Swaps in a minibinder against an IS110 family transposase

The target is an IS110 family transposase from Eubacteriales.

Target sequence: MYNAVGIDVSKGKSTVAVLQPAGVIIRKPFNVNHTSSELDELAKYIGSLEGETRVVLECTGRYHEPVVKTLSEAGLFVSAVNPHLIKNFGNNSIRKVKSDPADAKKIARYTLATKIKHVAKN

Starting binder: SPIRTMLEAYLYANPGKGQKLFIDLGRAINEGLSIDEVAKIAMKKYGMSEETAKIAASMSRARQEGDDEAFDKFSIKDLERVLQAIASQ

Co-folded model of the target and the binder:
Amino acid sequence: MYNAVGIDVSKGKSTVAVLQPAGVIIRKPFNVNHTSSELDELAKYIGSLEGETRVVLECTGRYHEPVVKTLSEAGLFVSAVNPHLIKNFGNNSIRKVKSDPADAKKIARYTLATKIKHVAKN
Amino acid sequence: SPIRTMLEAYLYANPGKGQKLFIDLGRAINEGLSIDEVAKIAMKKYGMSEETAKIAASMSRARQEGDDEAFDKFSIKDLERVLQAIASQ
Repeated sequence: MYNAVGIDVSKGKSTVAVLQPAGVIIRKPFNVNHTSSELDELAKYIGSLEGETRVVLECTGRYHEPVVKTLSEAGLFVSAVNPHLIKNFGNNSIRKVKSDPADAKKIARYTLATKIKHVAKN
Repeated sequence: SPIRTMLEAYLYANPGKGQKLFIDLGRAINEGLSIDEVAKIAMKKYGMSEETAKIAASMSRARQEGDDEAFDKFSIKDLERVLQAIASQ
């Protein structure tokens, strides 16, 4: 299981939340401006967490680009996901598909698309 | 909505029973079951307390409807209760 870092990206700033694998929120959500100094501090903070961490953020136009760049360059596992895909995750599973292989395929496709976006930012 | 972002980030980062829970609850919402009926699924199939199961059912409805205003009405504590119940599976 992984620490989850959720980042809600806006123009010039983001809200960050950190959750332990046990589902405990270890810090109240906090704001980070998209300056290099604040993003570097964020990367160091996330890197200091005990255990393995996965950062998840929603693509918001181009506003997420400096956040993804800084965190990925610091060696963090960062996934930038399409908000529409997250919102519809359960809907795709409910379109009268009841077989375990179809559910696994939807989940695998979602996970693969997220990893492709992470890698494709080279 | 910070609450929605945290829920989705947790479910994504930790594949398992939490994703299955929200798939099952979302299906029940889309089939037109009431919050109480959806909560019973969380109680019976996932061992949630009634209070936590009603929170999860209401979050699932907000999730399926894309209702960020409904998400803003949940507290951080509501989210922690749901996430801790998922993690205890």

Nothing here has been measured; every structure and outcome is a computed prediction.

1. Problem: The template, meaning the best design so far, is initially the starting binder. Its Arg63, in helix 4, grazes target Ile86 and Lys87. Characterise the predicted effect of R63L on binding. Solution: Unfavourable: modelled binding suffers. The variant has no reliable pose, and such light original contacts do not explain the loss.

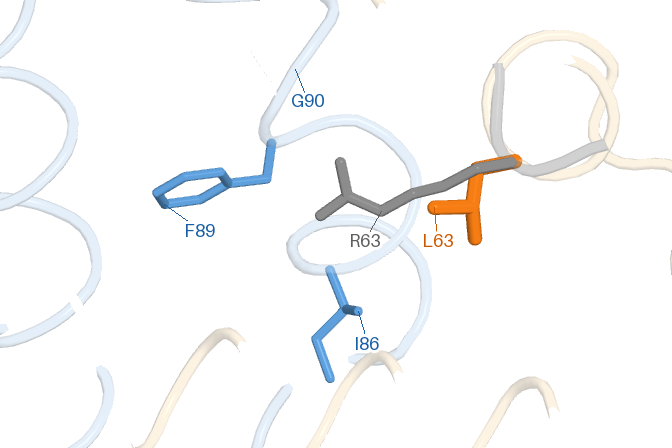
R63L overlaid on the template's pose near target Ile86, Phe89 and Gly90, with the old side chain gray, the new one orange and target residues blue. Dashes in these pictures mark polar contacts in a single prediction; a bond that most other predictions lack is treated as absent in the text.

2. Problem: Binder Lys17, in helix 2, makes no lasting contact with the target. Could you advise whether K17V weakens or strengthens the predicted grip? Solution: It strengthens it in the model, and K17V enters the template. Val17 makes no lasting contact either, so the benefit may be indirect.

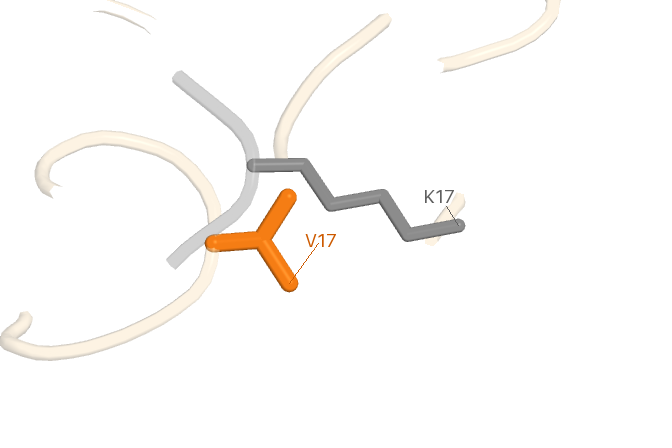
K17V, with no target residue close enough to draw.

3. Problem: Binder Gly66, in a loop, brushes target Lys87. Describe the change in predicted affinity resulting from G66D. Solution: Predicted affinity falls sharply, and no dependable pose emerges. An acid beside a lysine looks attractive, but in this template their proximity is evidently not enough.

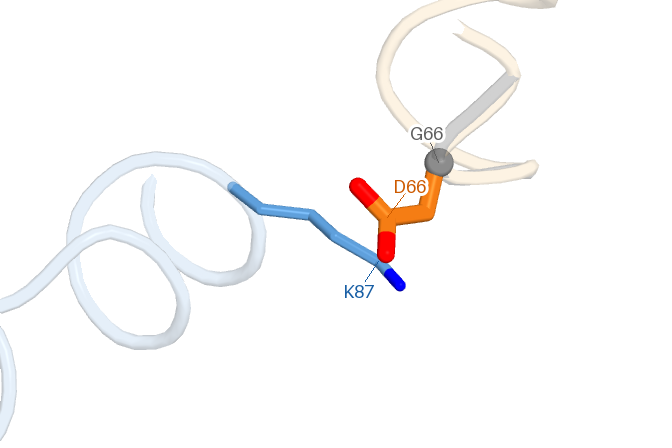
G66D overlaid on the template's pose beside target Lys87.

4. Problem: Binder Pro2, at the start of helix 1, only skims target Pro29. What happens to binding in the P2I variant? Solution: It is predicted to go up greatly, and the swap is kept. Ile2 rests against target Thr15, Ala17 and Pro29, probably covering nonpolar surface that the compact proline could not reach. As the pose shifts, the backbone of binder Ser1 hydrogen-bonds to target Asp8 and binder Glu80 gains contact with target Ile25, while binder Met6 leaves target Pro29.

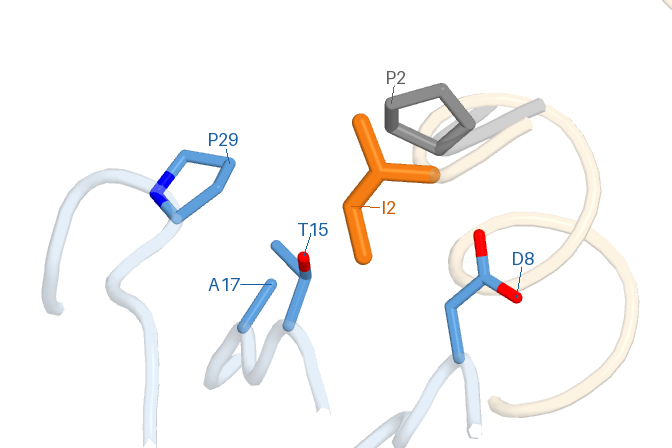
P2I among target Asp8, Thr15, Ala17 and Pro29.

5. Problem: Binder Glu80, in helix 6, lies against target Ile25 and hydrogen-bonds to its backbone. Weaker or stronger: the binder with E80K? Solution: Much weaker, by prediction. Lys80 merely brushes target Gly23 and the pose moves, separating binder Tyr10 from target Pro21 and binder Ile76 from target Ile25. Glutamate can accept a hydrogen bond from a backbone NH and lysine cannot, so the swap probably removes an anchor on this target loop.

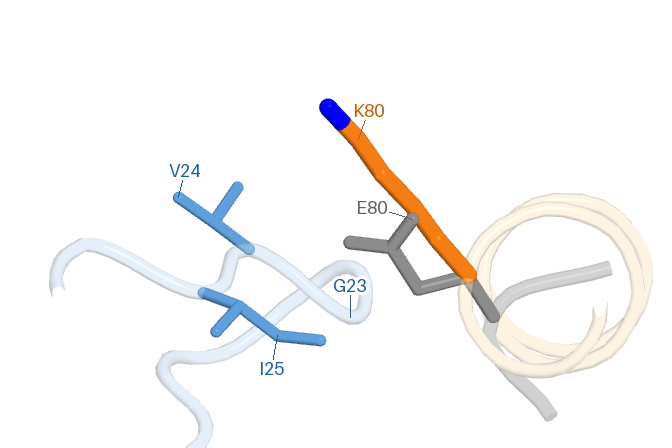
E80K beside target Gly23, Val24 and Ile25.

6. Problem: Binder Gly16, in a loop, has no stable target contact, and Arg63 grazes target Ile86 and Lys87. True or false: G16F+R63Q strengthens predicted binding. Solution: False; modelled binding gets far weaker. The binder adopts a different pose, with Gln63 against target Ile25 and Ile26 and hydrogen-bonded to the latter's backbone. Phe16 finds no steady partner. The new contacts apparently cannot replace the original arrangement, though neither swap can be blamed alone.

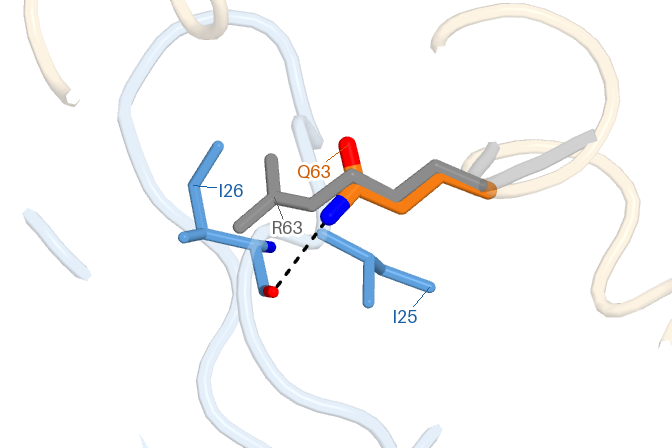
R63Q near target Ile25 and Ile26, with the earlier binder superimposed on the new pose.

7. Problem: Binder Lys20, in helix 2, has no regular partner on the target. Characterise the predicted effect of K20Y. Solution: Unfavourable: computed binding suffers. Tyr20 finds no partner either, and the pose shifts, parting binder Gln84 from target Gly23. The ring seems to add bulk without any compensating contact.

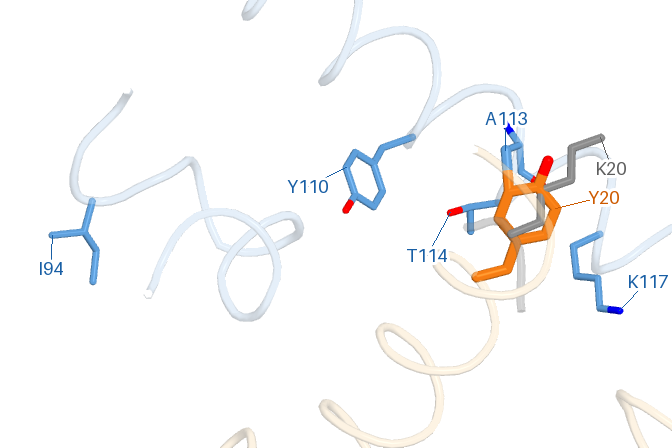
K20Y with target Ile94, Tyr110, Ala113, Thr114 and Lys117.

8. Problem: Binder Gln19, in helix 2, lightly touches target Ile94, while Leu83, in helix 6, sits against target Gly23. Does Q19H+L83Q weaken or strengthen the predicted grip? Solution: It weakens it severely in the model, leaving no trustworthy pose. Trading leucine for a polar amide may spoil the nonpolar contact at target Gly23, but this trial cannot separate the swaps.

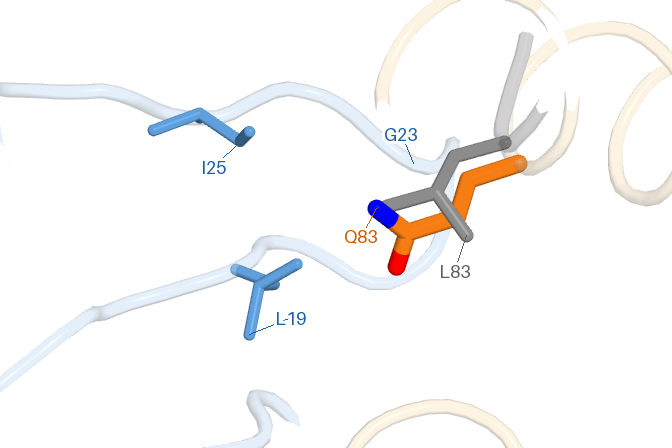
L83Q near target Leu19, Gly23 and Ile25.

9. Problem: In binder helix 1, Met6 contacts target Ala17, Leu19 and Ile25, and Ala13 meets target Ala4 and Arg54, hydrogen-bonding to the latter through its own backbone. Binder Asn14, in the following loop, touches target Met1 and hydrogen-bonds to the backbone of target Tyr2; binder Lys20 has no steady contact. Describe the change in predicted affinity from M6W+A13F+N14V+K20I. Solution: Predicted affinity falls steeply, and the pose is unresolved. Large rings at binder positions 6 and 13 may overcrowd the interface, and valine lacks asparagine's hydrogen-bonding amide. Their individual shares are unknown.

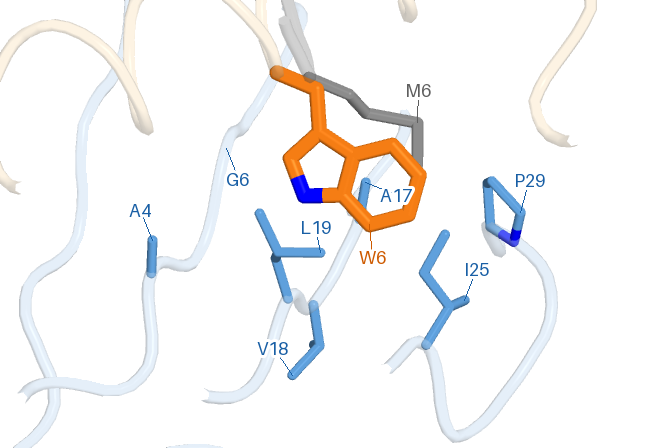
M6W among target Ala4, Gly6, Ala17, Val18, Leu19, Ile25 and Pro29.

10. Problem: Binder Ala13 nestles against target Ala4 and Arg54, with its backbone bonded to that arginine, and binder Gln64, in helix 4, skims target Lys87. What happens to binding with A13D+Q64Y? Solution: It likely goes far down, with no credible pose. Both trials that enlarge Ala13 fare badly, suggesting too little room even for an acid that might pair with target Arg54. Both include other swaps, however.

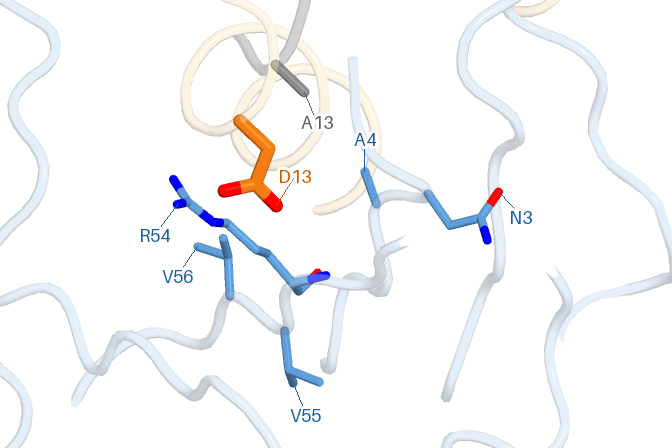
A13D near target Asn3, Ala4, Arg54, Val55 and Val56.

11. Problem: Binder Tyr10, in helix 1, lies against target Pro21 and Gly23 and hydrogen-bonds to the proline's backbone. Weaker or stronger: the binder with Y10W? Solution: Weaker, as modelled. Trp10 reaches target Met1, Leu19, Pro21 and Val24 but lacks that hydrogen bond. In the shifted pose, binder Met6 gains target Ile26 and Pro29, and binder Val17 meets target Met1. Target Ile25, however, loses binder Met6, Ile76 and its bond to Glu80. The wider ring probably displaces more than it contributes.

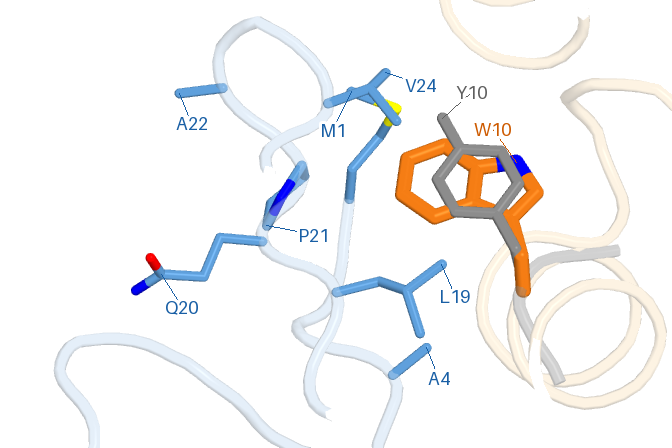
Y10W with target Met1, Ala4, Leu19, Gln20, Pro21, Ala22 and Val24.

12. Problem: Binder Gln19 makes only glancing contact with target Ile94. True or false: Q19T strengthens predicted binding. Solution: False; modelled binding is essentially unchanged, and the template stays. Thr19 brushes target Ile107 and Tyr110. Binder Tyr12 gains contact with target Tyr110 and binder Asn30 hydrogen-bonds to target Asn91, without net benefit. Position 19 seems to tolerate a smaller polar residue.

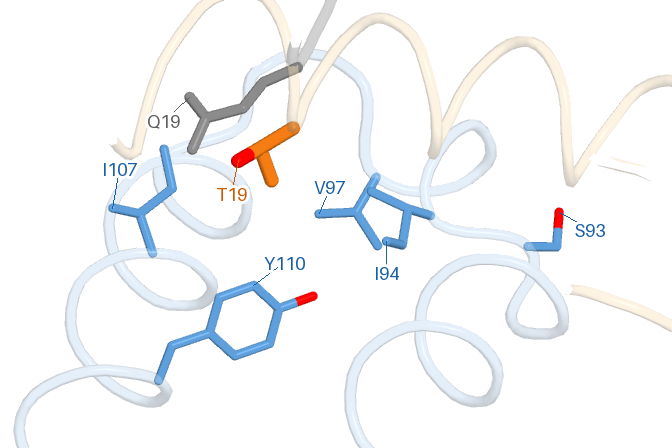
Q19T with target Ser93, Ile94, Val97, Ile107 and Tyr110.

13. Problem: Binder Gly16 has no persistent target contact. Characterise the predicted effect of G16T. Solution: Unfavourable: modelled binding suffers. Thr16 also stays clear of the target, so contacts offer no explanation. The loop may need glycine's backbone freedom, which would also fit the trial containing G16F.

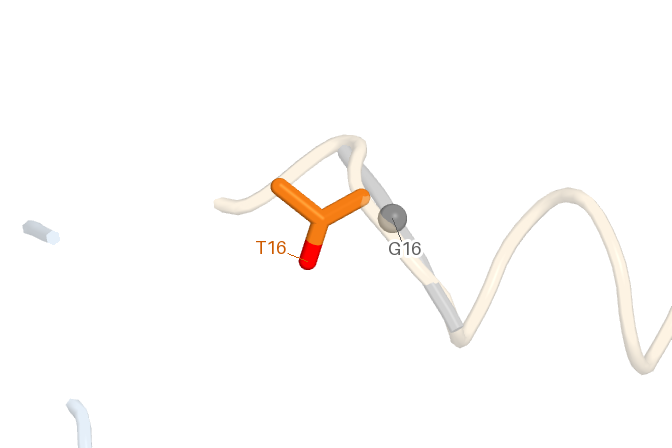
G16T, with no target residue within drawing range.

14. Problem: Binder Leu83 rests on target Gly23. Could you advise whether L83K weakens or strengthens the predicted grip? Solution: It weakens it greatly in the model, and no convincing pose remains. Glycine leaves the target's backbone exposed to close packing, and covering it with a charged side chain probably costs too much lost hydration.

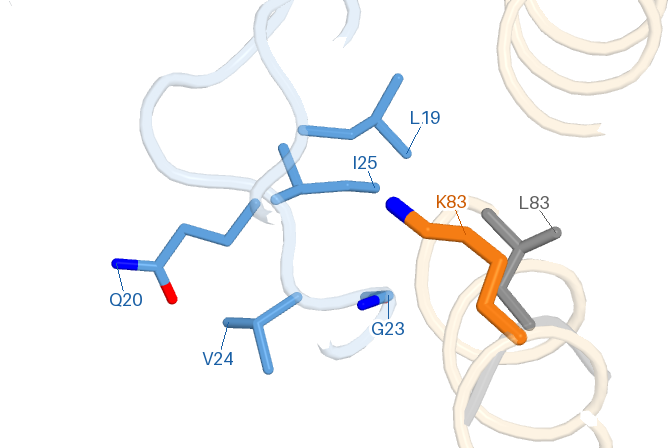
L83K overlaid on the template's pose near target Leu19, Gln20, Gly23, Val24 and Ile25.

15. Problem: The backbone of binder Ser1 hydrogen-bonds to target Asp8, while binder Ile23, in helix 2, has no steady contact. Describe the change in predicted affinity from S1R+I23W. Solution: Predicted affinity falls. The pose shifts, Arg1 only grazes target Asp8, and Trp23 finds no lasting partner. The lost hydrogen bond, with no salt bridge replacing it, may matter, but so may the added bulk.

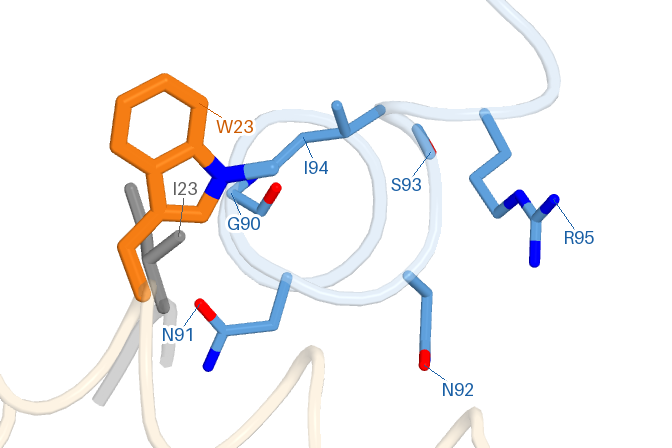
I23W beside target Gly90, Asn91, Asn92, Ser93, Ile94 and Arg95.

16. Problem: Binder Arg27, in helix 2, holds no stable contact in this template. What happens to binding with R27M? Solution: It likely goes down. Met27 just brushes target Asn91, which hardly explains the drop; this exposed site may suit a water-loving side chain better.

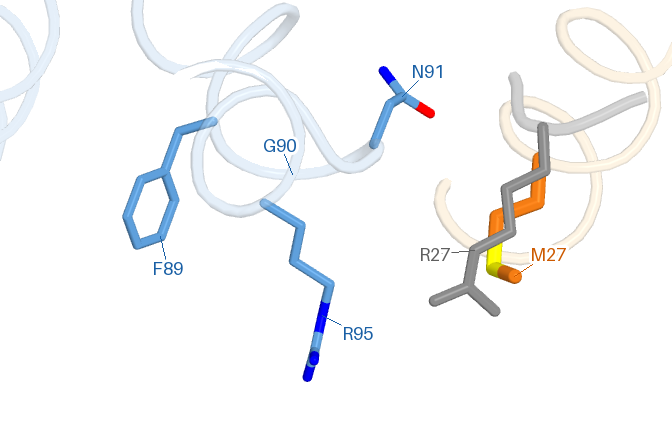
R27M with target Phe89, Gly90, Asn91 and Arg95.

17. Problem: Binder Leu83 covers target Gly23. Weaker or stronger: the binder with L83F? Solution: Far weaker, in the prediction. Yet Phe83 contacts target Leu19 as well as Gly23, and binder Thr5 gains contact and a hydrogen bond with target Glu58. These gains leave the loss unexplained. Taken with the glutamine and lysine variants, it suggests that leucine's shape matters as well as its nonpolar character.

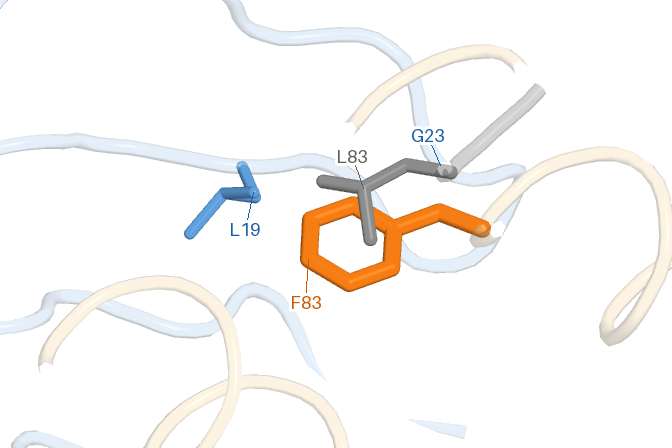
L83F beside target Leu19 and Gly23.

18. Problem: Neither binder Glu8, in helix 1, nor Arg27 touches the target consistently. True or false: E8L+R27E strengthens predicted binding. Solution: True, modelled binding improves, and both swaps join the template. Leu8 settles against target Ile86, a plausible nonpolar gain. Glu27 has no steady contact, though its charge may suit the basic target loop nearby. Neither swap is tested alone.

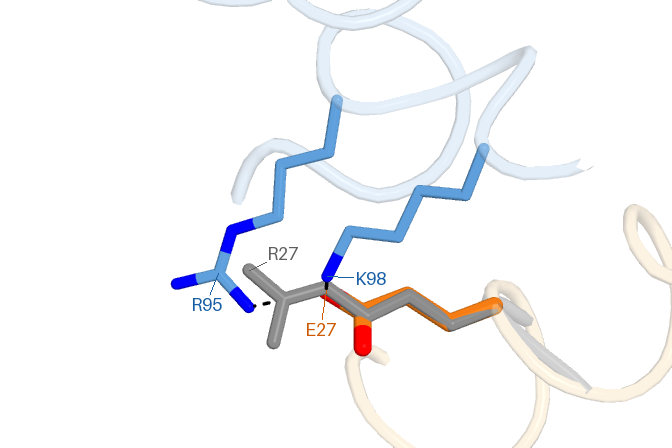
R27E near target Arg95 and Lys98, with the earlier binder superimposed on the new pose.

19. Problem: Binder Tyr12, in helix 1, contacts target Val56, Val81, Phe89 and Ile116. Binder Arg63 now lies against target Phe89 and hydrogen-bonds to the backbone of target Ile86. Binder Gly66 skims target Lys87, and binder Ile76, in helix 6, touches target Ile25 and Pro29. Characterise the predicted effect of Y12V+R63L+G66D+I76L. Solution: Favourable: computed binding improves, and all four swaps are kept. Binder Val12 retains only target Val56, Leu63 meets target Ile86, Asp66 forms a salt bridge with target Lys87, and Leu76 keeps its predecessor's partners. Binder Arg4 gains a hydrogen bond to the backbone of target Pro83, binder Tyr10 and Leu83 reach target Leu19, and binder Ile23 leaves target Gly90. R63L and G66D each hurt alone in earlier templates, so their value seems to depend on context. Perhaps the smaller Val12 lets this side settle differently, but no swap can take sole credit.

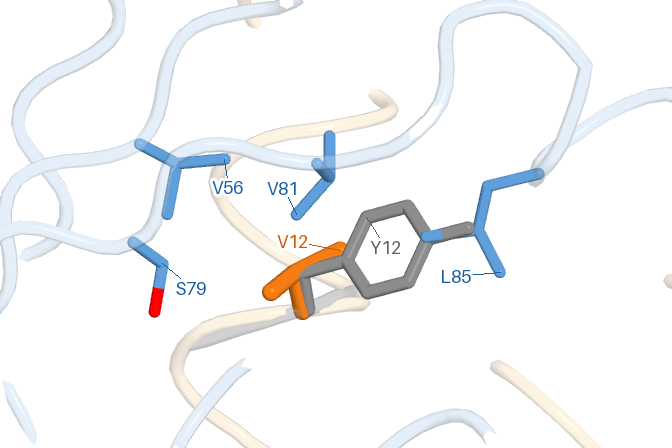
Y12V with target Val56, Ser79, Val81 and Leu85, the earlier binder superimposed on the new pose.

The best design overall comes from trial 19 and carries P2I+E8L+Y12V+K17V+R27E+R63L+G66D+I76L. It is predicted to bind far better than the starting binder, with a confidently modelled interface.

Final binder: SIIRTMLLAYLVANPGVGQKLFIDLGEAINEGLSIDEVAKIAMKKYGMSEETAKIAASMSRALQEDDDEAFDKFSLKDLERVLQAIASQ

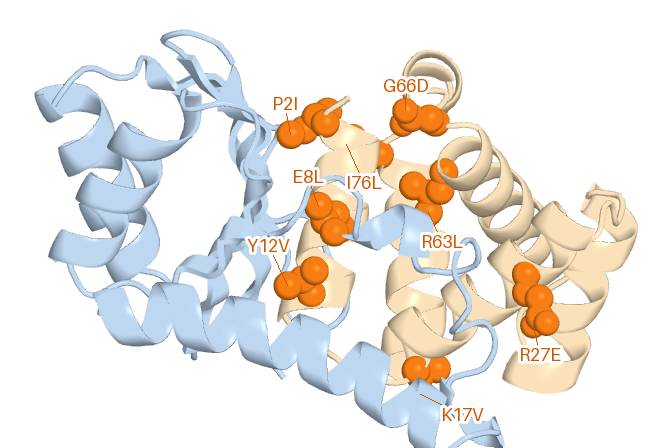
The whole final complex, with the target pale blue, the binder pale orange and side chains that differ from the start as orange spheres.

What does this target want? The predictions favour a largely nonpolar helix 1 laid across its strands: binder Ile2 on target Thr15, Ala17 and Pro29, Met6 on target Ala17, Leu19 and Ile25, and compact Ala9, Val12 and Ala13 over target Val56 and Ala4. Binder Arg4 adds a salt bridge to target Glu58, and binder Tyr10, Asn14 and Glu80 hydrogen-bond to the target backbone at Pro21, Tyr2 and Ile25. Binder position 83 prefers leucine, against target Leu19 and Gly23.

On the other side, the best model sets binder Leu8 and Leu63 against target Ile86, surrounds target Phe89 with binder Leu11, Gln19, Phe22 and Ile23, and places the binder's acidic Asp66 by target Lys87 and Glu27 by target Arg95 and Lys96. The swaps on this side are supported only in combination.

The predictions discourage lysine at binder position 80, replacing Leu83 or Gly16, and larger rings at positions 10 and 20; more tentatively, they discourage enlarging Met6 or Ala13. Extra contacts alone do not ensure better predicted binding, especially when they displace an existing backbone hydrogen bond.